# Editing an antibody against YbdF

The target is YbdF, an uncharacterized protein from Escherichia coli O157:H7: MDKQSLHETAKRLALELPFVELCWPFGPEFDVFKIGGKIFMLSSELRGVPFINLKSDPQKSLLNQQIYPSIKPGYHMNKKHWISVYPGEEISEALLRDLINDSWNLVVDGLAKRDQKRVRPG

The starting antibody Fv is: VH: QVQLQESGPGLVKPSQTLSLTCSFSGFSLSLLVIIIGWIRQPSGKGLEWLAHINSDGSANYNPSLKSRLTISKDTSKNQVSLKITSVTAADTAVYFCARWDFENPPLYSWGQGTLVTVSS VL: DIQMTQSTSSLSASVGDRVTITCRASQSINKNLNWYQQKPGKAVKLLIYWADNLKSGVPSRFSGSGSGTDYTLTISSLQQEDFATYFCQQYNDSPYTFGQGTKLEIK

Folding the sequences together gives this model.
């Protein structure tokens, strides 16, 4: 995944998920993707390098950081529960989709049961 | 618990620069993960968001006041400062700082406020 | 800028009453709305975020509802300590903007 396509690919993949809202509560430089009023993805740049933040299971987070050099502890976020994904050849669209879907599901799992049913249509 | 404390000059003369400081206690390294903003309220009037500074040091300003505002942080002092240049009587207000992060809603937790009067 | 309107500036009520305060946005804000309580000489207190989520430590008699442009704050059984001014605020877009406030007074 190169520098020019990380944000566009992540945005497309996130918006394919049910009931995702895109907003800018922290300013125009931060695209914020919410489900049920809670953030599951944020995209921005660090010194001109694009990144995306995603919620992750702590054990999976540690494993992915060991396997993938472009996955690091969450910038701006709780580093136990969040990762940052940077551009890198090892970051495939399939991996990015899995990470984004995992983040969306982790956030939905933390919502009240009525809200979980609302966003997971059967 | 994190406590926010505003401090300011109390009285400022017209055309001068108003300087405000938001100090906090209960943490020193967590500034990397928090956002600090400023809101003001003229007596008997509504609230107006002025600016905030993100954990990476980037700043966002109310467009109506942007040319007169500067927000900055000093992590060594656990402080965030706001400057307002060329003040007039219209800048007389109670000034509040507030904190949040990317996981909590904006303007999540507020200080007590500090009154600033612009008068000759 | 998104304009926030609280059409009622002052409301009189008695302890035990059910009170409803309204707020309208000039465009859809997708529930990106906070409700605040302000008492003289005290810090501004967040009550409700994302239109209907109760902040931890806030009494359950407070509730929020709404979507799109129309939002309400409800106090189900008014208590003595609830006499205050209430503000709505949107955070869908910068700049953040506030309603003018609704002062809740003892009848």
């Amino acid at each position: 995944m190169d520098k020019q396509s990380l944000h566009e690919t992540a945005k497309r993949l996130a918006l394919e998920l049910p009931f995702v809202e895109l907003c800018w509560p922290f300013g125009p430089e931060f695209d914020v993707f919410k489900i049920g009023g809670k953030i599951f993805m944020l995209s921005s740049e660090l010194r001109g390098v694009p990144f995306i933040n995603l919620k992750s299971d702590p054990q999976k987070s540690l494993l992915n950081q060991q396997i993938y050099p472009s996955i690091k502890p969450g910038y701006h976020m709780n580093k136990k529960h969040w990762i940052s994904v940077y551009p890198g050849e090892e970051i495939s669209e399939a991996l990015l989709r899995d990470l984004i879907n995992d983040s969306w599901n982790l956030v939905v799992d933390g919502l009240a049961k009525r809200d979980q049913k609302r966003v997971r249509p059967g | 618990q994190v406590q926010l404390q505003e401090s300011g000059p109390g009285l400022v003369k017209p055309s001068q620069t108003l300087s405000l400081t938001c100090s906090f206690s209960g943490f020193s390294l967590s500034l990397l993960v928090i956002i600090i903003g400023w809101i003001r309220q003229p007596s008997g009037k509504g609230l107006e968001w002025l600016a905030h500074i993100n954990s990476d040091g980037s700043a966002n300003y109310n467009p109506s006041l942007k040319s007169r505002l500067t927000i900055s942080k000093d992590t060594s002092k656990n402080q965030v400062s706001l400057k307002i240049t060329s003040v007039t009587a219209a800048d007389t207000a109670v000034y509040f700082c507030a904190r949040w992060d990317f996981e909590n809603p904006p303007l999540y937790s507020w200080g007590q406020g500090t009154l600033v009067t612009v008068s000759s | 800028d998104i304009q926030m309107t609280q059409s009622t500036s002052s409301l009189s009520a008695s302890v035990g009453d059910r009170v409803t305060i309204t707020c309208r946005a000039s465009q859809s804000i997708n529930k990106n709305l906070n409700w605040y309580q302000q008492k003289p000489g005290k810090a501004v207190k967040l009550l409700i975020y994302w239109a209907d989520n109760l902040k931890s430590g806030v009494p359950s008699r407070f509730s929020g509802s709404g979507s799109g442009t129309d939002y309400t704050l409800t106090i189900s059984s008014l208590q003595q300590e609830d006499f205050a001014t209430y503000f709505c605020q949107q955070y869908n877009d910068s700049p953040y903007t506030f309603g003018q406030g609704t002062k809740l007074e003892i009848k």

Heavy- and light-chain residues carry the prefixes H: and L:, target residues carry none, and numbering is sequential along each chain. Every effect comes from comparing computed structures, so nothing here is measured.

The site includes two target loops, W24 to F30 and Y75 to N78, and nearby strands. At the start, H:I35, H:H52, H:W100 and H:F102 surround F26, while H:D56 lies against Y75 and H76. L:Y96 hydrogen-bonds to the P25 backbone and L:N32 to K34, and L:W50 covers G36 and G37. Each mutant is built on, and compared with, the best design so far, called the incumbent.

1. With H:N54E and L:Y96L, predicted affinity falls sharply. The mutant cannot be placed reliably on the target, so its contacts are unknown. Leucine lacks the hydroxyl that L:Y96 offers the P25 backbone, and glutamate puts a charge where H:N54 meets the F30 ring. Either could be costly, and neither is kept.

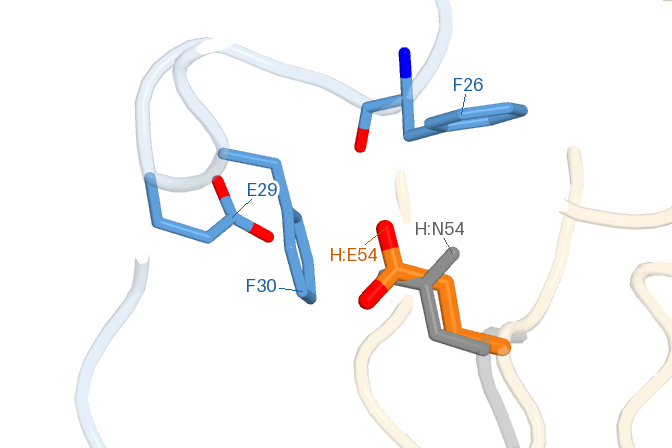
H:N54E is shown with the old side chain gray, the new one orange, and target residues F26, E29 and F30 blue. In every panel, a dashed line is a polar contact in that particular model; the text follows the consensus of the predictions, so the two can differ.

2. Here is the call for H:N54I with L:W50R: predicted binding is about flat. Isoleucine keeps the F30 contact, and arginine rests on G37 while hydrogen-bonding to the G36 backbone. L:D93 gains a bond to the W24 backbone as H:N60 loses one to E29, perhaps an even trade. The starting design stays.

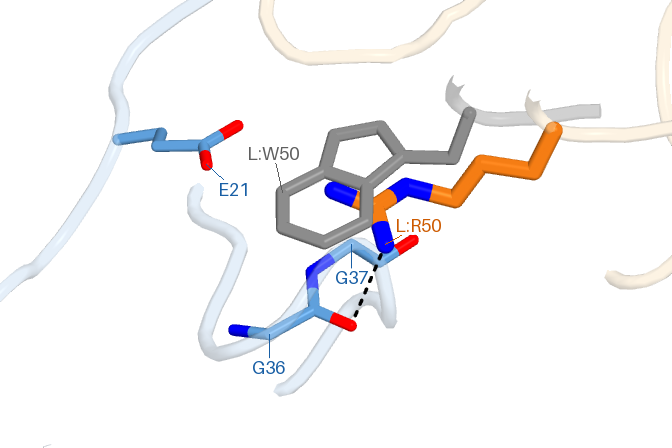
L:W50R is shown with target residues E21, G36 and G37.

3. H:N54Y with H:N60Q yields a binder predicted to grip about as firmly as the incumbent. Tyrosine contacts H76 instead of F30, glutamine preserves the hydrogen bond to E29, and both bond to the F26 backbone. H:H52 loses its own hold on F26, which may cancel these gains. Neither edit is kept.

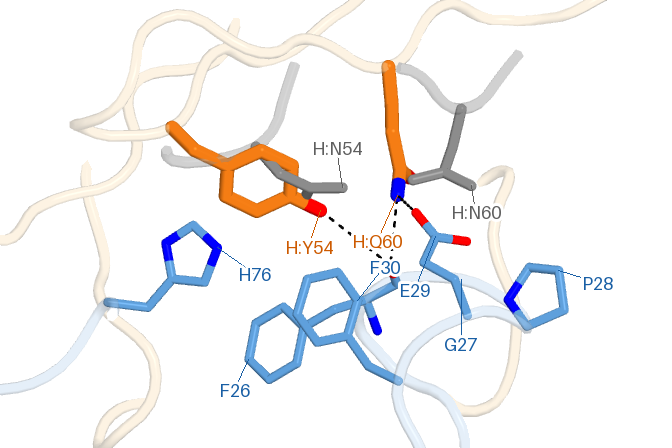
H:N60Q and H:N54Y appear with target residues F26, G27, P28, E29, F30 and H76.

4. With H:D56H and H:D101N, predicted affinity rises, and this mutant becomes the incumbent. Where aspartate lay against Y75 and H76, histidine both contacts and hydrogen-bonds to Y75, as suits a polar ring. H:D101 only grazed F26, and its replacement has no stable partner. The antibody shifts, bringing H:L31 onto M77 and H:L32 onto F30 and Y75, while H:I35 leaves F26 and H:F102 leaves F30. The two edits share the credit.

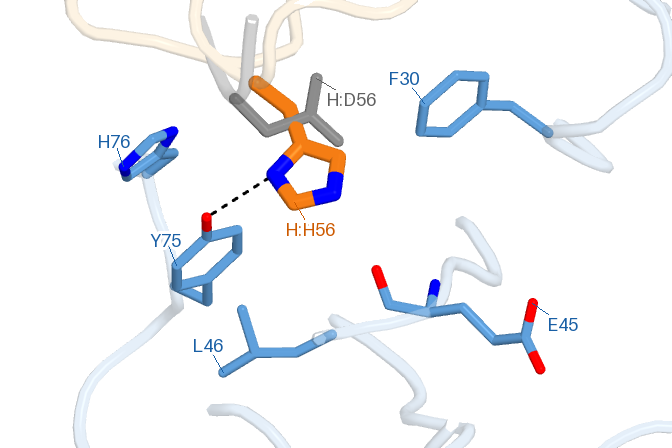
H:D56H is shown with target residues F30, E45, L46, Y75 and H76.

5. The call for H:L32G with H:P105A is that modelled binding is down, so both are dropped. H:L32 sits against F30, Y75 and H76 and shares a backbone hydrogen bond with H76, whereas glycine merely brushes H76. Neither H:P105 nor its replacement steadily touches the target, making the missing leucine the likelier cause, although removing a proline could also loosen CDR-H3.

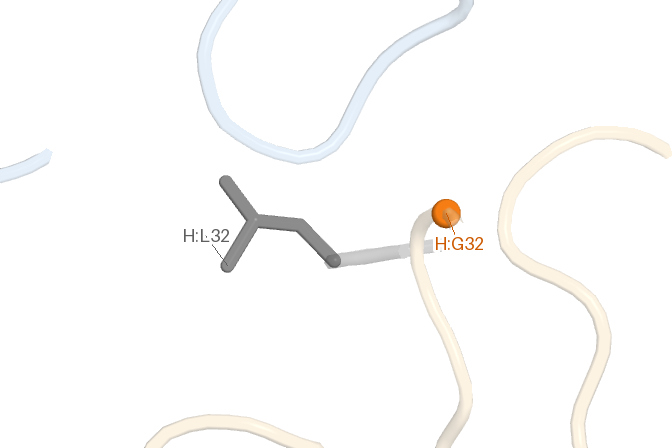
H:L32G is shown with the old binder laid onto the new pose and no target residue near enough to draw.

6. H:L32T with H:S55H yields a binder expected to grip far less firmly, and it is discarded. No dependable pose emerges, so only the old contacts offer clues. Threonine has less nonpolar reach than leucine, and histidine may be too bulky where H:S55 hydrogen-bonds to H76.

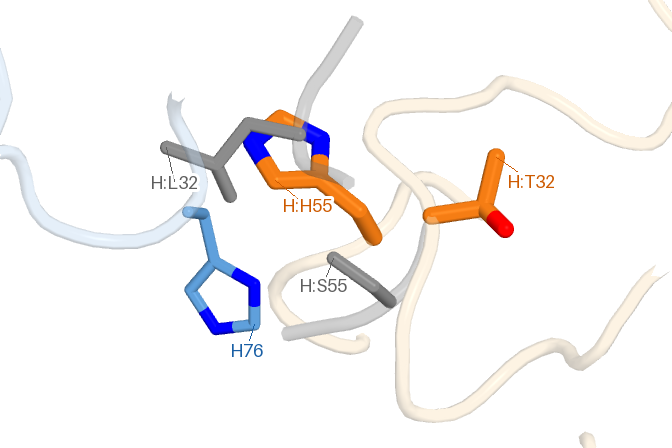
H:L32T and H:S55H appear with target residue H76, the old binder laid onto the new pose.

7. With H:L31N and H:E103D, predicted affinity stays about where it was, and the incumbent stands. Leucine's packing against M77 gives way to glancing contacts with H76, M77 and N78, while the shortened acid loses a faint touch on N78. H:L32 leaves Y75, but H:V33 reaches I39 and H:I35 returns to F26, which may compensate.

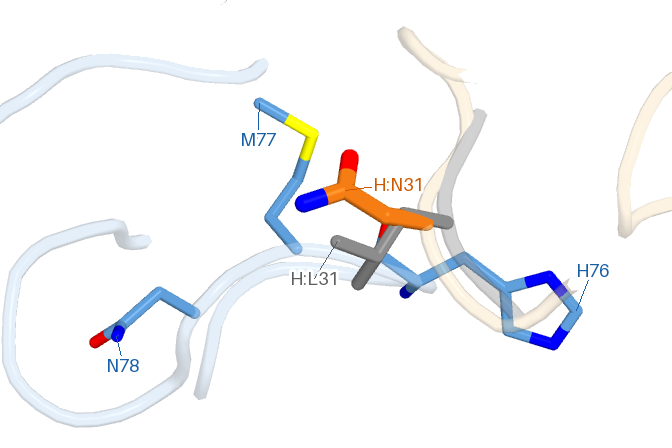
H:L31N is shown with target residues H76, M77 and N78.

8. Here is the call for H:N54W with L:N92Y: predicted binding is far down, and the pair is rejected. Tryptophan presses on F26 and F30, where asparagine only skimmed F30. Tyrosine keeps the backbone bond to W24 and adds packing on C23 and W24. However, H:L31 comes off M77, and H:L32 off F30 and Y75. The larger rings may disturb the surrounding fit even as they add contacts of their own.

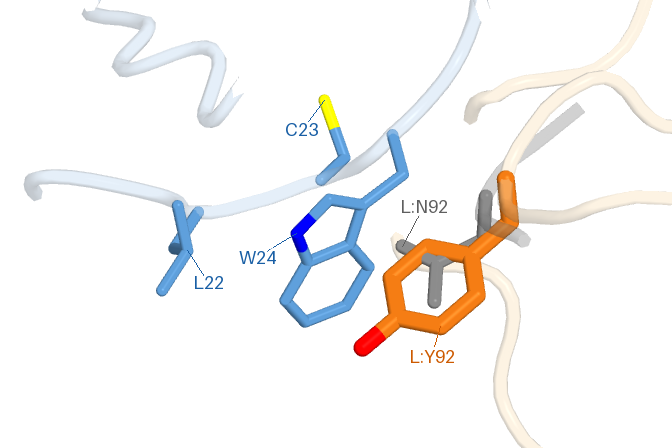
L:N92Y is shown with target residues L22, C23 and W24.

9. H:L31S with H:F102W yields a binder modelled to grip less firmly, so neither is kept. Serine scarcely reaches M77, on which leucine rested. Tryptophan retains P25 and F26 and extends to K34 and I39, but H:H52 lets go of F26 and H:H56 loses its packing on Y75. These losses may outweigh the wider reach.

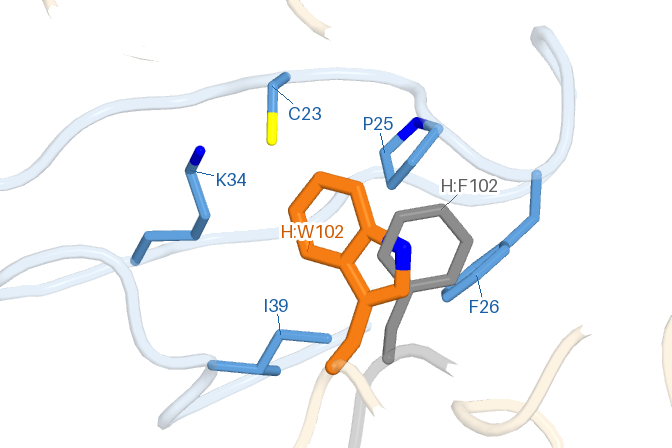
H:F102W appears with target residues C23, P25, F26, K34 and I39.

10. With H:V33D and H:E103D, computed affinity is about unchanged, and the incumbent remains. H:D33 lies against H76 instead of F26 and M77, and H:D103 only skims M77, N78 and W82. H:I35 and H:W100 move onto F26, possibly covering for the valine. The leucine contacts lost in mutant 8 vanish here too, so their loss alone cannot explain that steep fall.

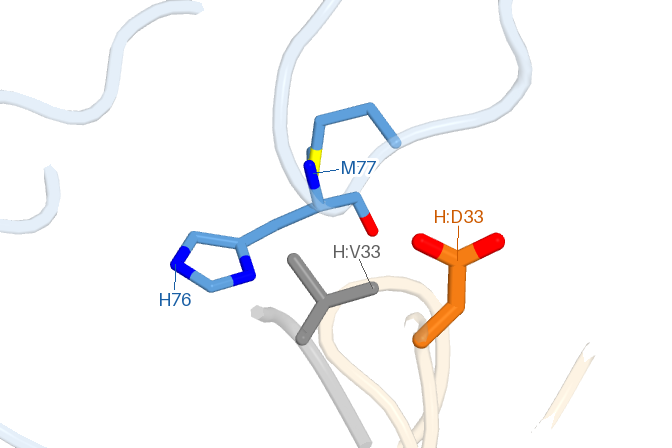
H:V33D appears with target residues H76 and M77, the old binder laid onto the new pose.

11. The call for L:D93N is that predicted binding is up, giving a new incumbent. Both side chains lie against W24, so the contacts do not explain the gain. Because asparagine resembles aspartate in shape but is neutral, one inference is that a negative charge is unwelcome beside this tryptophan.

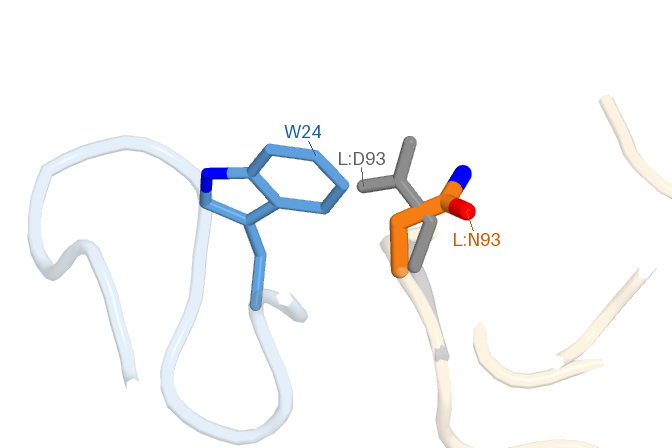
L:D93N is shown with target residue W24.

12. H:N54W with L:N92Y, now on the updated incumbent, yields a binder predicted to grip far less firmly. Tryptophan spreads over F26, F30 and H76, and tyrosine again adds packing on C23 and W24. The antibody shifts, and the same H:L31 and H:L32 contacts disappear. Removing the neighboring charge with L:D93N does not rescue the pair, which is dropped.

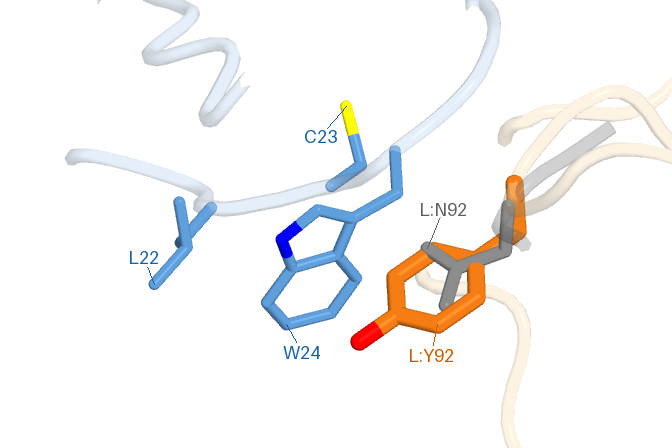
L:N92Y appears with target residues L22, C23 and W24.

13. With L:N32D and L:N93S, predicted affinity rises, and both edits carry forward. L:N32 touched C23 and hydrogen-bonded to K34; aspartate forms a salt bridge with that lysine, despite the like charge of nearby E21. Serine stays against W24 and adds a hydrogen bond to its backbone. Elsewhere, H:L32 gains L42 and M77 and H:I35 regains F26, though H:H52 and H:N60 lose bonds to F26 and E29, respectively. Either edit, or both, could supply the benefit.

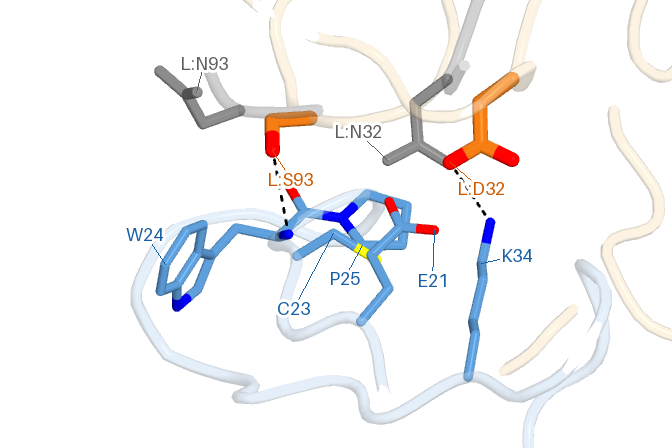
L:N32D and L:N93S are shown with target residues E21, C23, W24, P25 and K34.

14. Here is the call for H:H52F: modelled binding is down, so histidine stays. Both rings contact F26, yet with phenylalanine H:L32 loses L42 and M77. This single edit suggests that a slightly larger, nonpolar ring here unsettles the packing of CDR-H1.

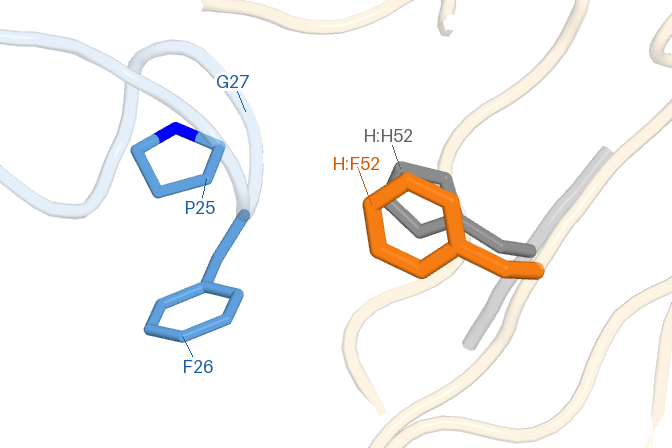
H:H52F is shown with target residues P25, F26 and G27.

15. H:N54W with H:H56D yields a binder expected to grip far less firmly, and the incumbent holds. Tryptophan turns a faint F26 contact into real packing, but aspartate gives up histidine's hold on Y75 and hardly reaches F30. H:L32 also loses F30, L42 and Y75. H:N54W now accompanies a large drop with a different partner, which casts suspicion on it without isolating it.

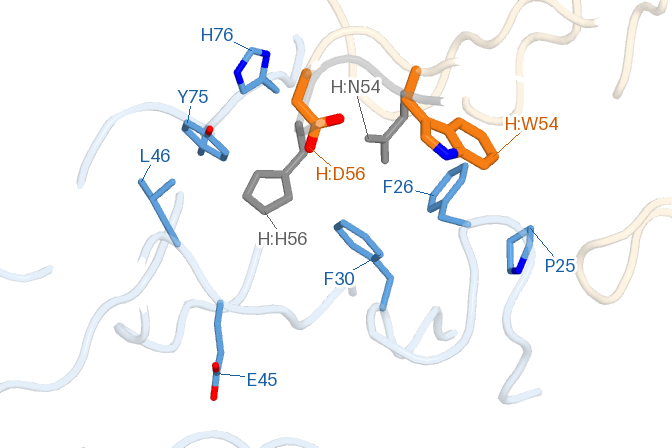
H:H56D and H:N54W appear with target residues P25, F26, F30, E45, L46, Y75 and H76.

16. With H:V33W and H:H56L, predicted affinity falls, and neither is kept. Tryptophan adds I39 and W82 to valine's contacts with F26 and M77. Leucine touches F30, Y75 and H76 but cannot reproduce histidine's hydrogen bond to Y75, and L:N92 loses its backbone bond to W24. Extra nonpolar contact apparently fails to repay these losses.

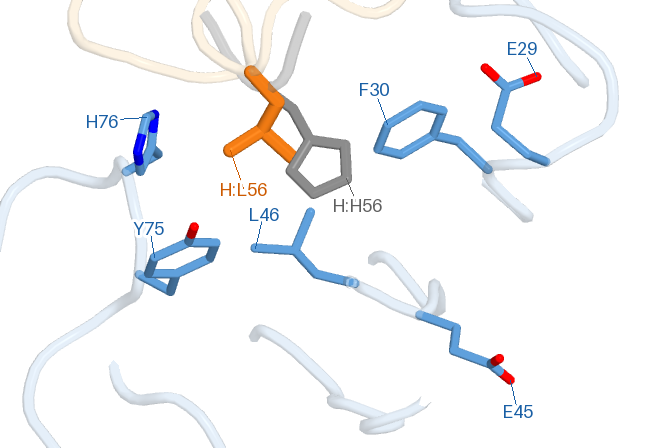
H:H56L is shown with target residues E29, F30, E45, L46, Y75 and H76.

The best design is mutant 13, which differs from the start by H:D56H, H:D101N, L:N32D and L:D93S. Its interface is modelled with confidence, and its predicted binding is far better than that of the starting design.

Its sequence is: VH: QVQLQESGPGLVKPSQTLSLTCSFSGFSLSLLVIIIGWIRQPSGKGLEWLAHINSHGSANYNPSLKSRLTISKDTSKNQVSLKITSVTAADTAVYFCARWNFENPPLYSWGQGTLVTVSS VL: DIQMTQSTSSLSASVGDRVTITCRASQSINKDLNWYQQKPGKAVKLLIYWADNLKSGVPSRFSGSGSGTDYTLTISSLQQEDFATYFCQQYNSSPYTFGQGTKLEIK

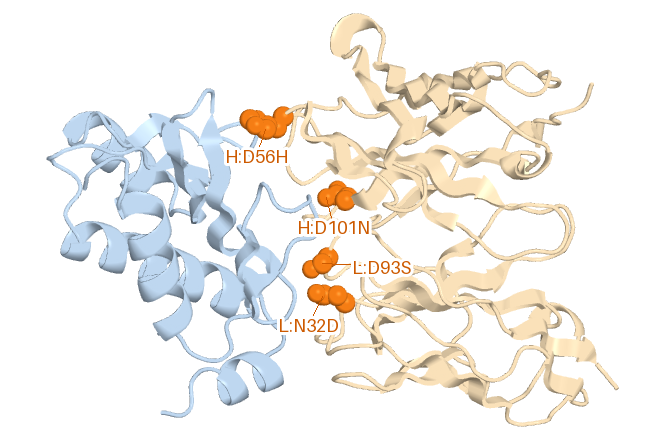
The whole final complex shows the target in pale blue, the binder in pale orange, and side chains that differ from the start as orange spheres.

Against YbdF, the predictions favor a heavy chain that fits moderately sized side chains around the target's aromatic residues. H:V33, H:I35, H:H52 and H:F102 enclose F26, with histidine preferred to phenylalanine at H:52. A leucine at H:32 spans F30, L42 and Y75 to M77. Beside it, the favored design uses a small hydroxyl at H:55 to bond to H76, and a polar ring at H:56 to both touch and bond to Y75.

On the light chain, the predictions favor an acid at L:32 facing K34 and a small, neutral, polar residue at L:93 against W24. L:N92, L:S93, L:S94 and L:Y96 hydrogen-bond to the backbone of W24 and P25.

The predictions argue against shrinking H:L32, returning aspartate to L:93, or placing tryptophan at H:54, although isoleucine and tyrosine are tolerated there in mutants of the starting design. Most of this evidence comes from paired edits, so blame for any one is tentative. Still, every mutant that introduces a tryptophan gains local contacts and loses predicted affinity, which suggests that this site rewards well-matched polar partners more than added bulk.